# A nanobody against a helicase-associated domain

The target was a helicase-associated domain-containing protein from the alga Emiliania huxleyi, possibly a single domain of it.

Target sequence: RWASRQRMLRRTGALSDSMVDELDELGFVWDPLMHAWEQRLEELEAFAAENGHASPPVDYAQSPGLPAWVARQRVLHKRGELLSARREALEQLGFEFDPSSAKWEQ

The binder was a nanobody of 118 residues, numbered sequentially along the chain rather than by an antibody scheme.

Starting sequence: QVQLVESGGGLVQPGGSLRLSCAASGFTFSDYIMNWYRQVPGQGLEWVTSILQDGDPFYADSVKGRFTVSRDNPKSTVSLQMNSLKPEDTGVYYCMALSIEGKFSIHWGQGTQVTVSS

Backbone model:
Amino acid sequence: RWASRQRMLRRTGALSDSMVDELDELGFVWDPLMHAWEQRLEELEAFAAENGHASPPVDYAQSPGLPAWVARQRVLHKRGELLSARREALEQLGFEFDPSSAKWEQ
Amino acid sequence: QVQLVESGGGLVQPGGSLRLSCAASGFTFSDYIMNWYRQVPGQGLEWVTSILQDGDPFYADSVKGRFTVSRDNPKSTVSLQMNSLKPEDTGVYYCMALSIEGKFSIHWGQGTQVTVSS
């Protein structure tokens, strides 16, 4: 639990020790949340390896939550809230941060 | 104005089912982790379940396999389907919204009573 809490503090960057302690007193479960992003990245990596792009369809049965997770990363990026390490990991997969502007502009 | 309003509580016999709902307004619902907590008489708050912004759910061991949490981001609602209810599930159920990826914030509902009794 201590190691998972420290990972959460590093990943969010916005939580004070007192806020983390408040959530701990409420019984908030950190470990699944700490690993949820990395699990989604692994799912996207598998999709990209099979399909040659990183934009799963909205009805992707192998991972039904993955398309919504992808959409959230785009929203966070547009707001400037996506952590740089996460942005870099997505870039390595050929992730499209703005699919509407990626049309043939050349 | 932020508001979370729970509904769907009531009296039910052991083995029965209830569906709780929580309607949210006054904040960007899709940015928040949604949570259910319960207050058991004479005890503190107990975490029941969480559902991430993308719909990924997590459950306390005591409710796993019996409870299902879901969310509808366009309608700003989170629901809790409670099956195979036991007397130990009795309590006031609170909806809680948590943001930790942007600004830290917590919002609480007023609660809905669930009573499981023969």

The site was mostly helical. Target L15, M19, L23, L26, F28, V29, P32 and L33 formed a hydrophobic stretch, while R40, R72 and R79 supplied positive charge. The starting nanobody engaged it through all three CDR loops and framework residues Y37, W47 and W108.

All structures and binding outcomes here were predicted by computer, not measured. Each step tested one or more swaps in the incumbent, the best design up to that point.

## Step 1: I100→M

Binder I100, in CDR3, rested on target L15. I100→M yielded a binder predicted to grip less firmly than the incumbent. No reliable pose emerged, so contacts could not explain the loss, and isoleucine stayed.

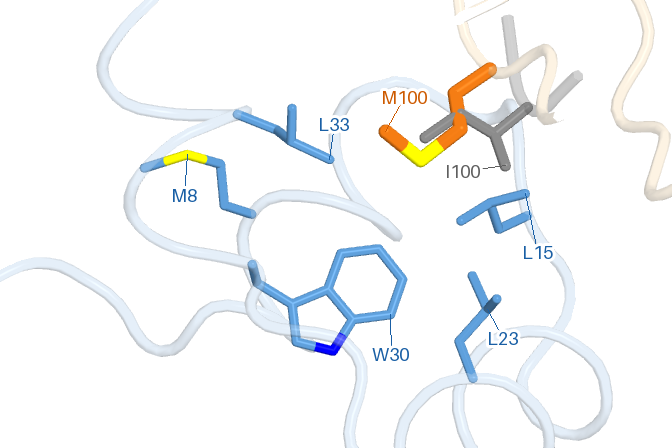
I100→M near target L15, W30 and L33, with the old side chain gray, the new one orange and target residues blue. Only one of the repeated predictions is pictured each time, with dashes for its possible hydrogen bonds; only those that persist from model to model count as bonds in the text.

## Step 2: S30→Y + L52→E

In CDR1, S30 grazed target R72, while L52 in CDR2 lay against target L33. S30→Y + L52→E probably impaired binding, by the model's estimate, and was dropped. The variant could not be placed with confidence. A carboxylate beside a leucine was a plausible cost, though the swaps were not separated.

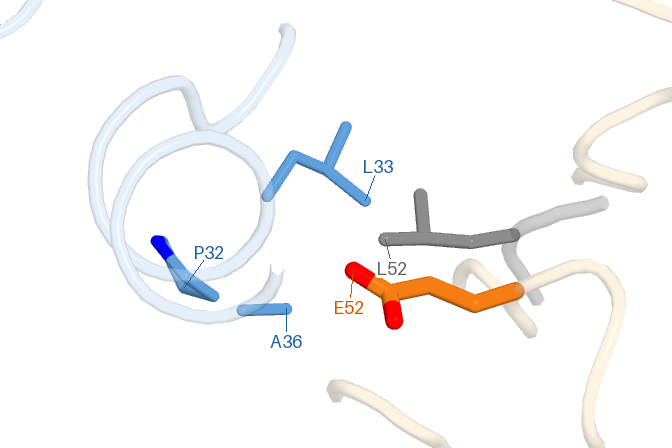
L52→E beside target P32, L33 and A36.

## Step 3: Q53→E + D54→W

In CDR2, Q53 leaned on target R72, and D54 formed a salt bridge with target R40 while touching A68 and W69. Between Q53→E + D54→W and the incumbent, the predicted advantage went to the variant, and both swaps were kept.

E53 added a salt bridge to target R72, and W54 covered target R40, A68 and W69. Binder D56 took over the pairing with R40, binder Y37 hydrogen-bonded to the target's L26 backbone, and I100 reached target F28. The loop seemed to gain aromatic surface without sacrificing charge pairing, though neither swap could be credited alone.

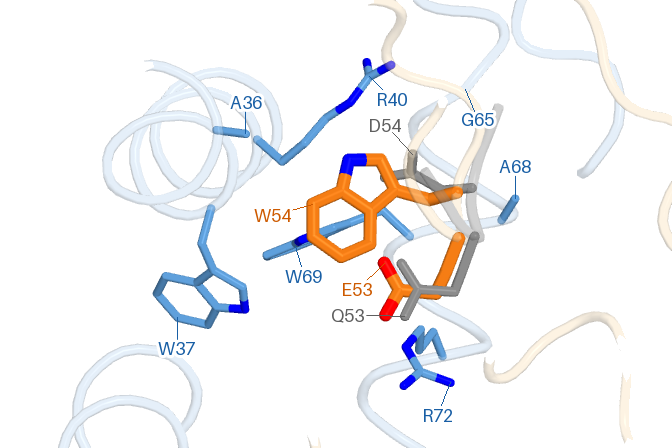
Q53→E + D54→W among target R40, A68, W69 and R72.

## Step 4: I33→L + L98→Q

Binder I33, in CDR1, brushed target F28 and L33, and L98 in CDR3 sat against target L23 and F28. In the model, I33→L + L98→Q seemed strongly unfavorable to binding and was rejected. No dependable pose remained. Burying a polar amide among hydrophobic residues was a likely penalty, although the altered shape at binder position 33 may have contributed.

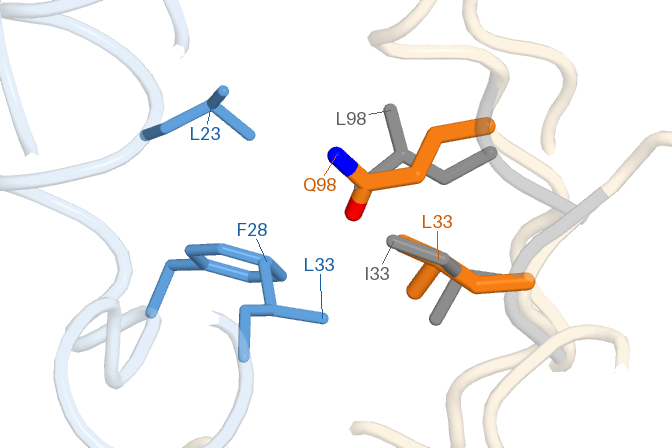
I33→L + L98→Q facing target L23, F28 and L33.

## Step 5: I33→D + F104→I

Binder I33 bordered target F28 and L33, while F104 in CDR3 covered target L15, M19 and L23. Once I33→D + F104→I was in the sequence, predicted affinity was far lower, and the incumbent stood. The pose was uncertain. Aspartate may have been costly to desolvate in such oily surroundings, but its effect could not be told apart from the isoleucine's.

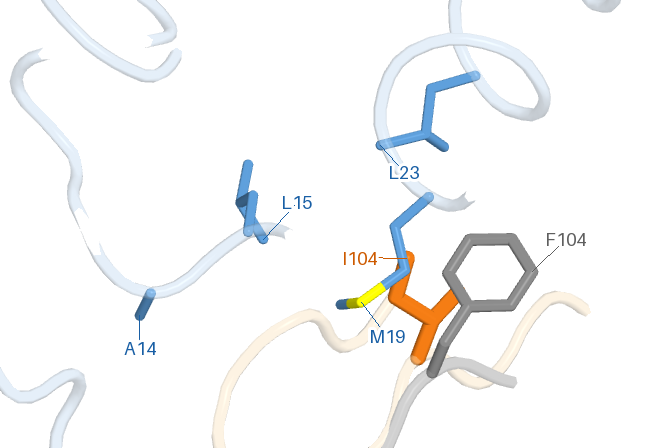
F104→I beside target A14, L15, M19 and L23.

## Step 6: D56→R

In CDR2, D56 held the salt bridge to target R40. With D56→R, computed affinity was greatly diminished, so aspartate stayed. Although no trustworthy pose emerged, the single swap suggested a simple reason: an attractive pair had become two positive charges.

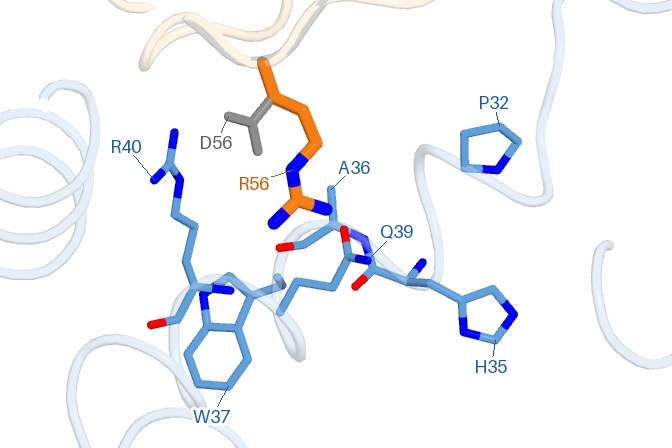
D56→R, laid onto the earlier design's pose, near target A36, W37 and R40.

## Step 7: S30→I + E53→D

Binder S30 skimmed target R72, with which E53 made both close contact and a salt bridge. S30→I + E53→D yielded a binder expected to grip about as firmly as the incumbent, which stayed.

I30 remained peripheral, and D53 kept both interactions, so the shorter acid apparently sufficed. Binder W54 traded target A68 for W37, binder E101 lost its bridge to R72, and binder D31 neared the like-charged target E81.

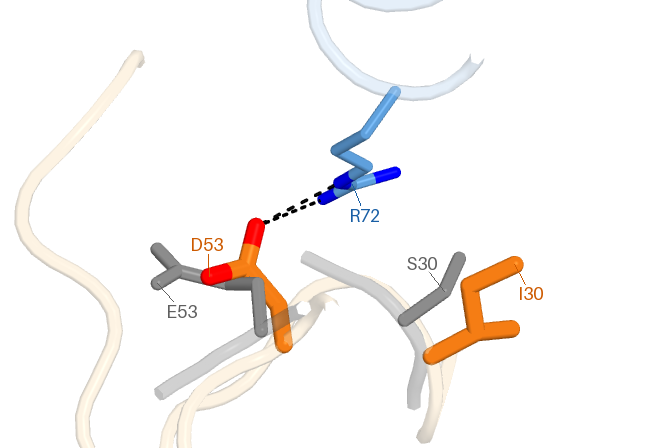
S30→I + E53→D around target R72.

## Step 8: I100→M

Binder I100 now touched target F28 as well as L15. This time I100→M probably made no difference to modelled binding, and it was not kept. Methionine lay against target W30 instead, and binder E101 lost a salt bridge to target R86. The contrast with step 1 suggested that the swap's cost depended on the rest of the interface.

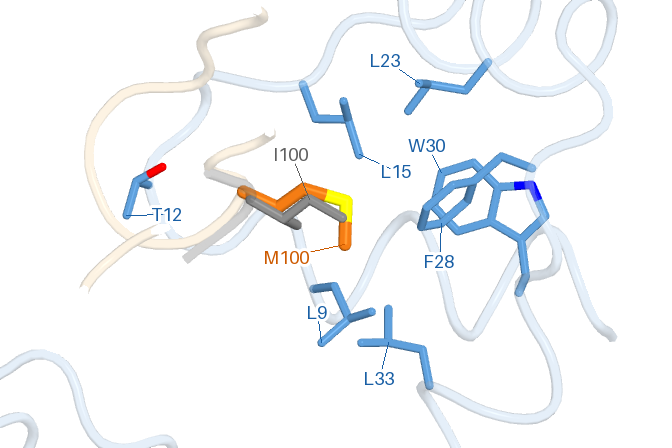
I100→M among target L15, F28, W30 and L33.

## Step 9: L52→Y + F58→I

In CDR2, L52 and F58 rested on target L33 and P32, respectively. Against L52→Y + F58→I, the incumbent held a large predicted advantage. The variant had no convincing pose. Tyrosine may have been too bulky for the leucine's place, but this step alone could not assign the loss.

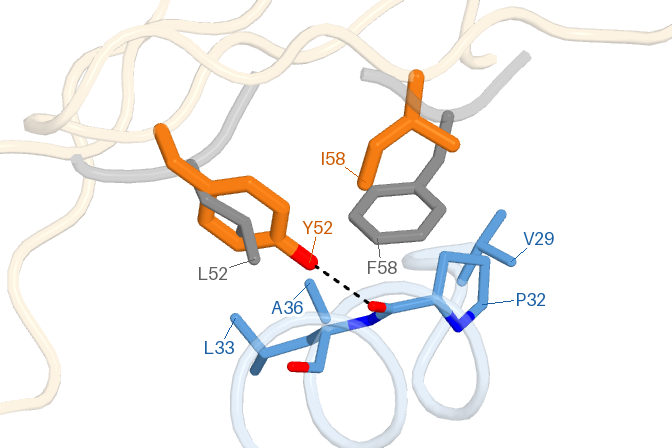
L52→Y + F58→I beside target V29, P32, L33 and A36.

## Step 10: F104→G

The ring of binder F104 spanned target L15, M19 and L23. F104→G seemed inconsequential for predicted binding and was not adopted. Glycine scarcely reached L15 and M19, but binder I106 settled on M19, and I100 shifted from target F28 to L33. Neighboring side chains may thus have compensated for the missing ring.

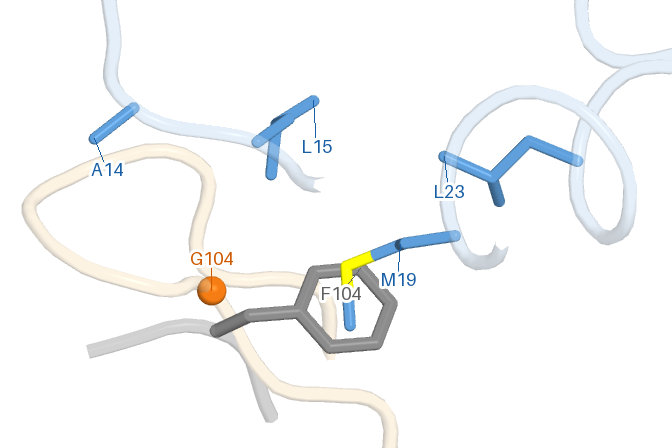
F104→G facing target A14, L15, M19 and L23.

## Step 11: S99→R

In CDR3, S99 had no lasting contact with the target. Once S99→R was in place, computed affinity was essentially unchanged, and the incumbent remained. Arginine formed a salt bridge with target E81 but also approached target R79, so attraction and repulsion may have offset each other.

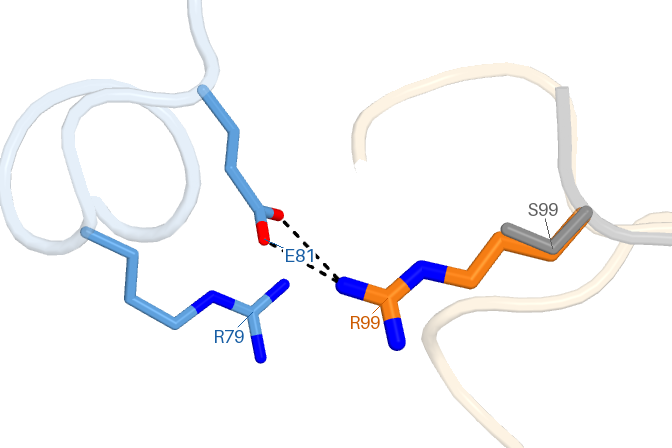
S99→R near target R79 and E81.

## Step 12: S50→R + F58→N

In CDR2, S50 lightly touched target F28, and F58 lay on target P32. With S50→R + F58→N, predicted affinity fell far below the incumbent's, and the pair was discarded. No reliable pose was found. Either a long, charged arginine or a polar asparagine could have suited this nonpolar surface poorly.

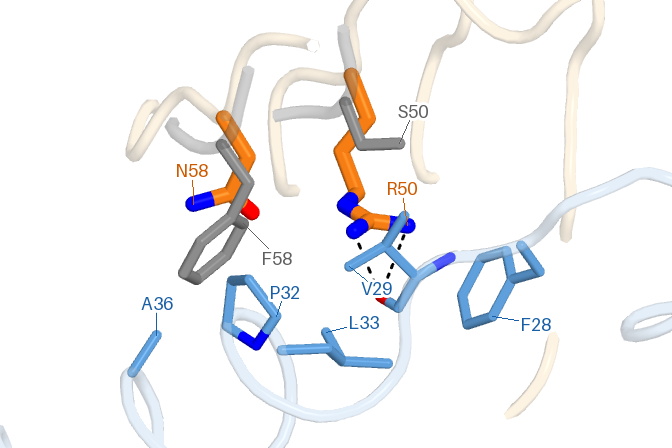
S50→R + F58→N near target F28, V29, P32 and L33.

## Step 13: D31→E

In CDR1, D31 bridged to target R72 and R79. D31→E yielded a binder predicted to hold about as firmly, and aspartate stayed. Glutamate kept the R79 bridge and met R72 through packing and a backbone hydrogen bond, while binder E53 and E101 each lost an interaction with R72. Contacts around that arginine appeared merely redistributed.

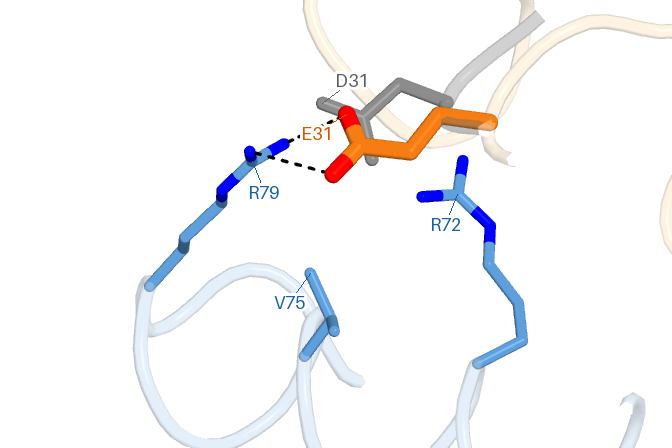
D31→E beside target R72, V75 and R79.

## Step 14: E53→W + W54→Y

Binder E53 paired with target R72, and W54 lay across target R40, A68 and W69. E53→W + W54→Y probably left computed binding where it was, and neither swap was kept.

W53 touched target L33 and R72, Y54 retained A68 and W69, and binder I33 and I100 closed in on target L33. Added hydrophobic contact may have made up for the lost salt bridge.

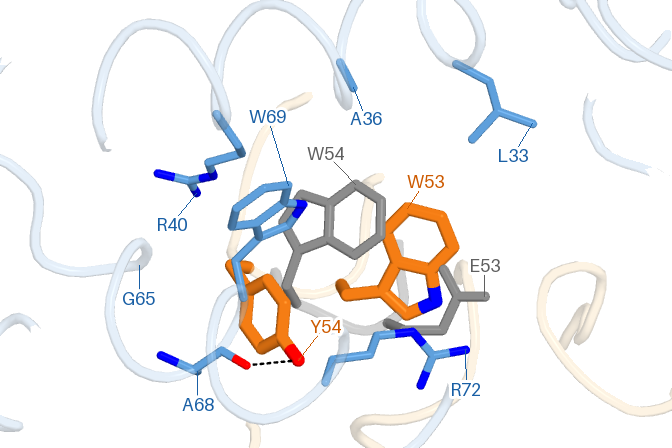
E53→W + W54→Y among target L33, R40, A68, W69 and R72.

## Step 15: F58→I

Binder F58 still rested on target P32. Between F58→I and the incumbent, the predicted advantage lay with the variant, which took its place.

Isoleucine touched the same proline, so the contacts did not explain the gain, though a branched aliphatic group may have fitted more closely. In hindsight, the loss in step 9 pointed to L52→Y or to the combination.

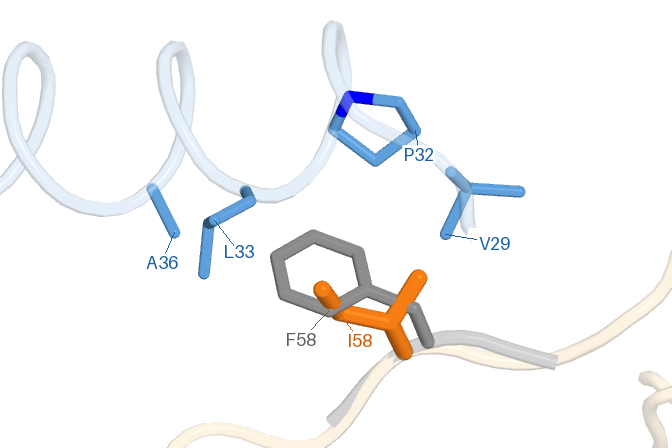
F58→I beside target V29, P32, L33 and A36.

## Step 16: E53→S + I100→F

Binder E53 bridged to target R72, and I100 contacted target L15 and F28. Placed in the incumbent, E53→S + I100→F seemed unfavorable to modelled binding and was set aside.

Serine offered R72 only a hydrogen bond, and phenylalanine touched target L15 and L33. The lost charge pair, the rigid ring or both could have been responsible.

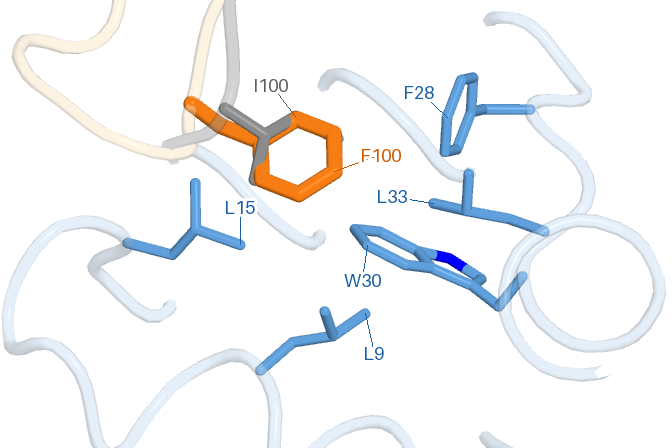
I100→F among target L15, F28, W30 and L33.

## Step 17: S99→R

Binder S99 still lacked a steady partner. Once S99→R joined the sequence carrying I58, predicted affinity was higher, and the swap was carried forward.

R99 again paired with target E81 near R79. This time binder E101 gained packing and a backbone hydrogen bond with target L83, and I58 reached target L33. Binder E53 lost its bridge to target R72, while W54 and I100 left target A68 and F28. Since arginine's own contacts matched step 11, the benefit may have come from this wider adjustment.

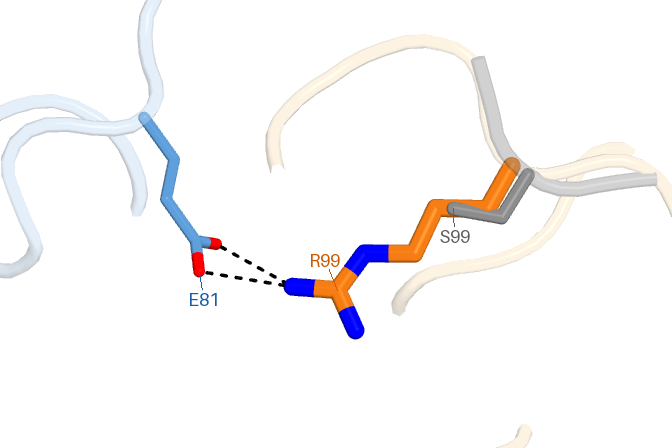
S99→R beside target E81.

## Step 18: I100→M + F104→G

In CDR3, I100 now touched target L15, and F104 covered target M19 and L23. With I100→M + F104→G, computed affinity improved over the incumbent, and both swaps were kept.

M100 reached target L15 and W30 together, while G104 only grazed L15 and M19. Binder E53 regained its bridge to target R72, D31 added a backbone hydrogen bond to that arginine, and W54 recovered target A68. Binder E101 let go of target L83 and R86. Neither swap had helped alone in earlier incumbents. Glycine may have freed the loop to seat methionine, but I58 and R99 could also have mattered.

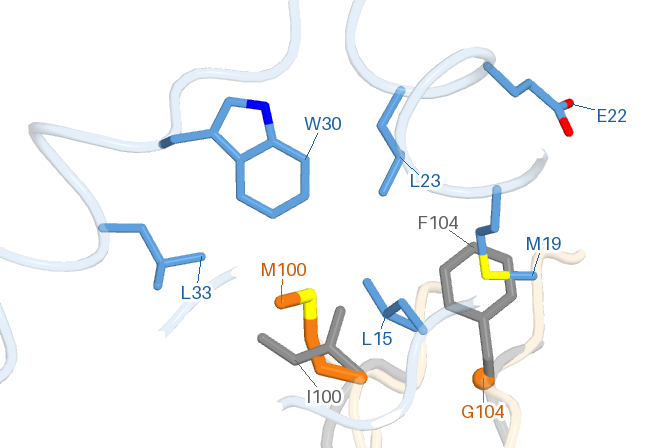
I100→M + F104→G among target L15, M19, L23 and W30.

## The resulting design

The best design overall was the incumbent after step 18, carrying Q53→E + D54→W + F58→I + S99→R + I100→M + F104→G. It was predicted to bind far better than the start, with a confidently modelled interface.

Final sequence: QVQLVESGGGLVQPGGSLRLSCAASGFTFSDYIMNWYRQVPGQGLEWVTSILEWGDPIYADSVKGRFTVSRDNPKSTVSLQMNSLKPEDTGVYYCMALRMEGKGSIHWGQGTQVTVSS

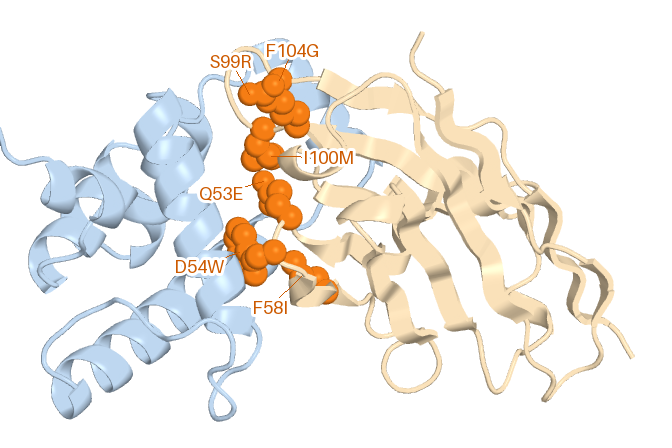
The whole final complex, with the target pale blue, the binder pale orange and side chains that differ from the start as orange spheres.

## What this target wanted from a binder

The predictions favored nonpolar cover for the hydrophobic stretch. Binder L98 met target L23 and F28, M100 met L15 and W30, and I106 met M19 and L23. The aliphatic binder residues L52 and I58 covered target L33 and P32, while framework Y37, W108 and W47 covered target L26 and V29.

Opposite the target's arginines, they favored acids: binder D56 for R40, and D31, E53 and E101 around R72, with D31 also reaching R79. An aromatic at binder position 54 suited target A68 and W69, and position 53 tolerated aspartate or tryptophan in paired swaps. Binder R99, facing target E81, and the M100 and G104 pair were favored only in a suitable sequence context.

The clearest thing to avoid was a positive charge at binder position 56. Variants with charged or polar replacements at binder positions 33, 50, 52, 58 or 98, or tyrosine at 52, also fared poorly in prediction, although each of those swaps came with a second change.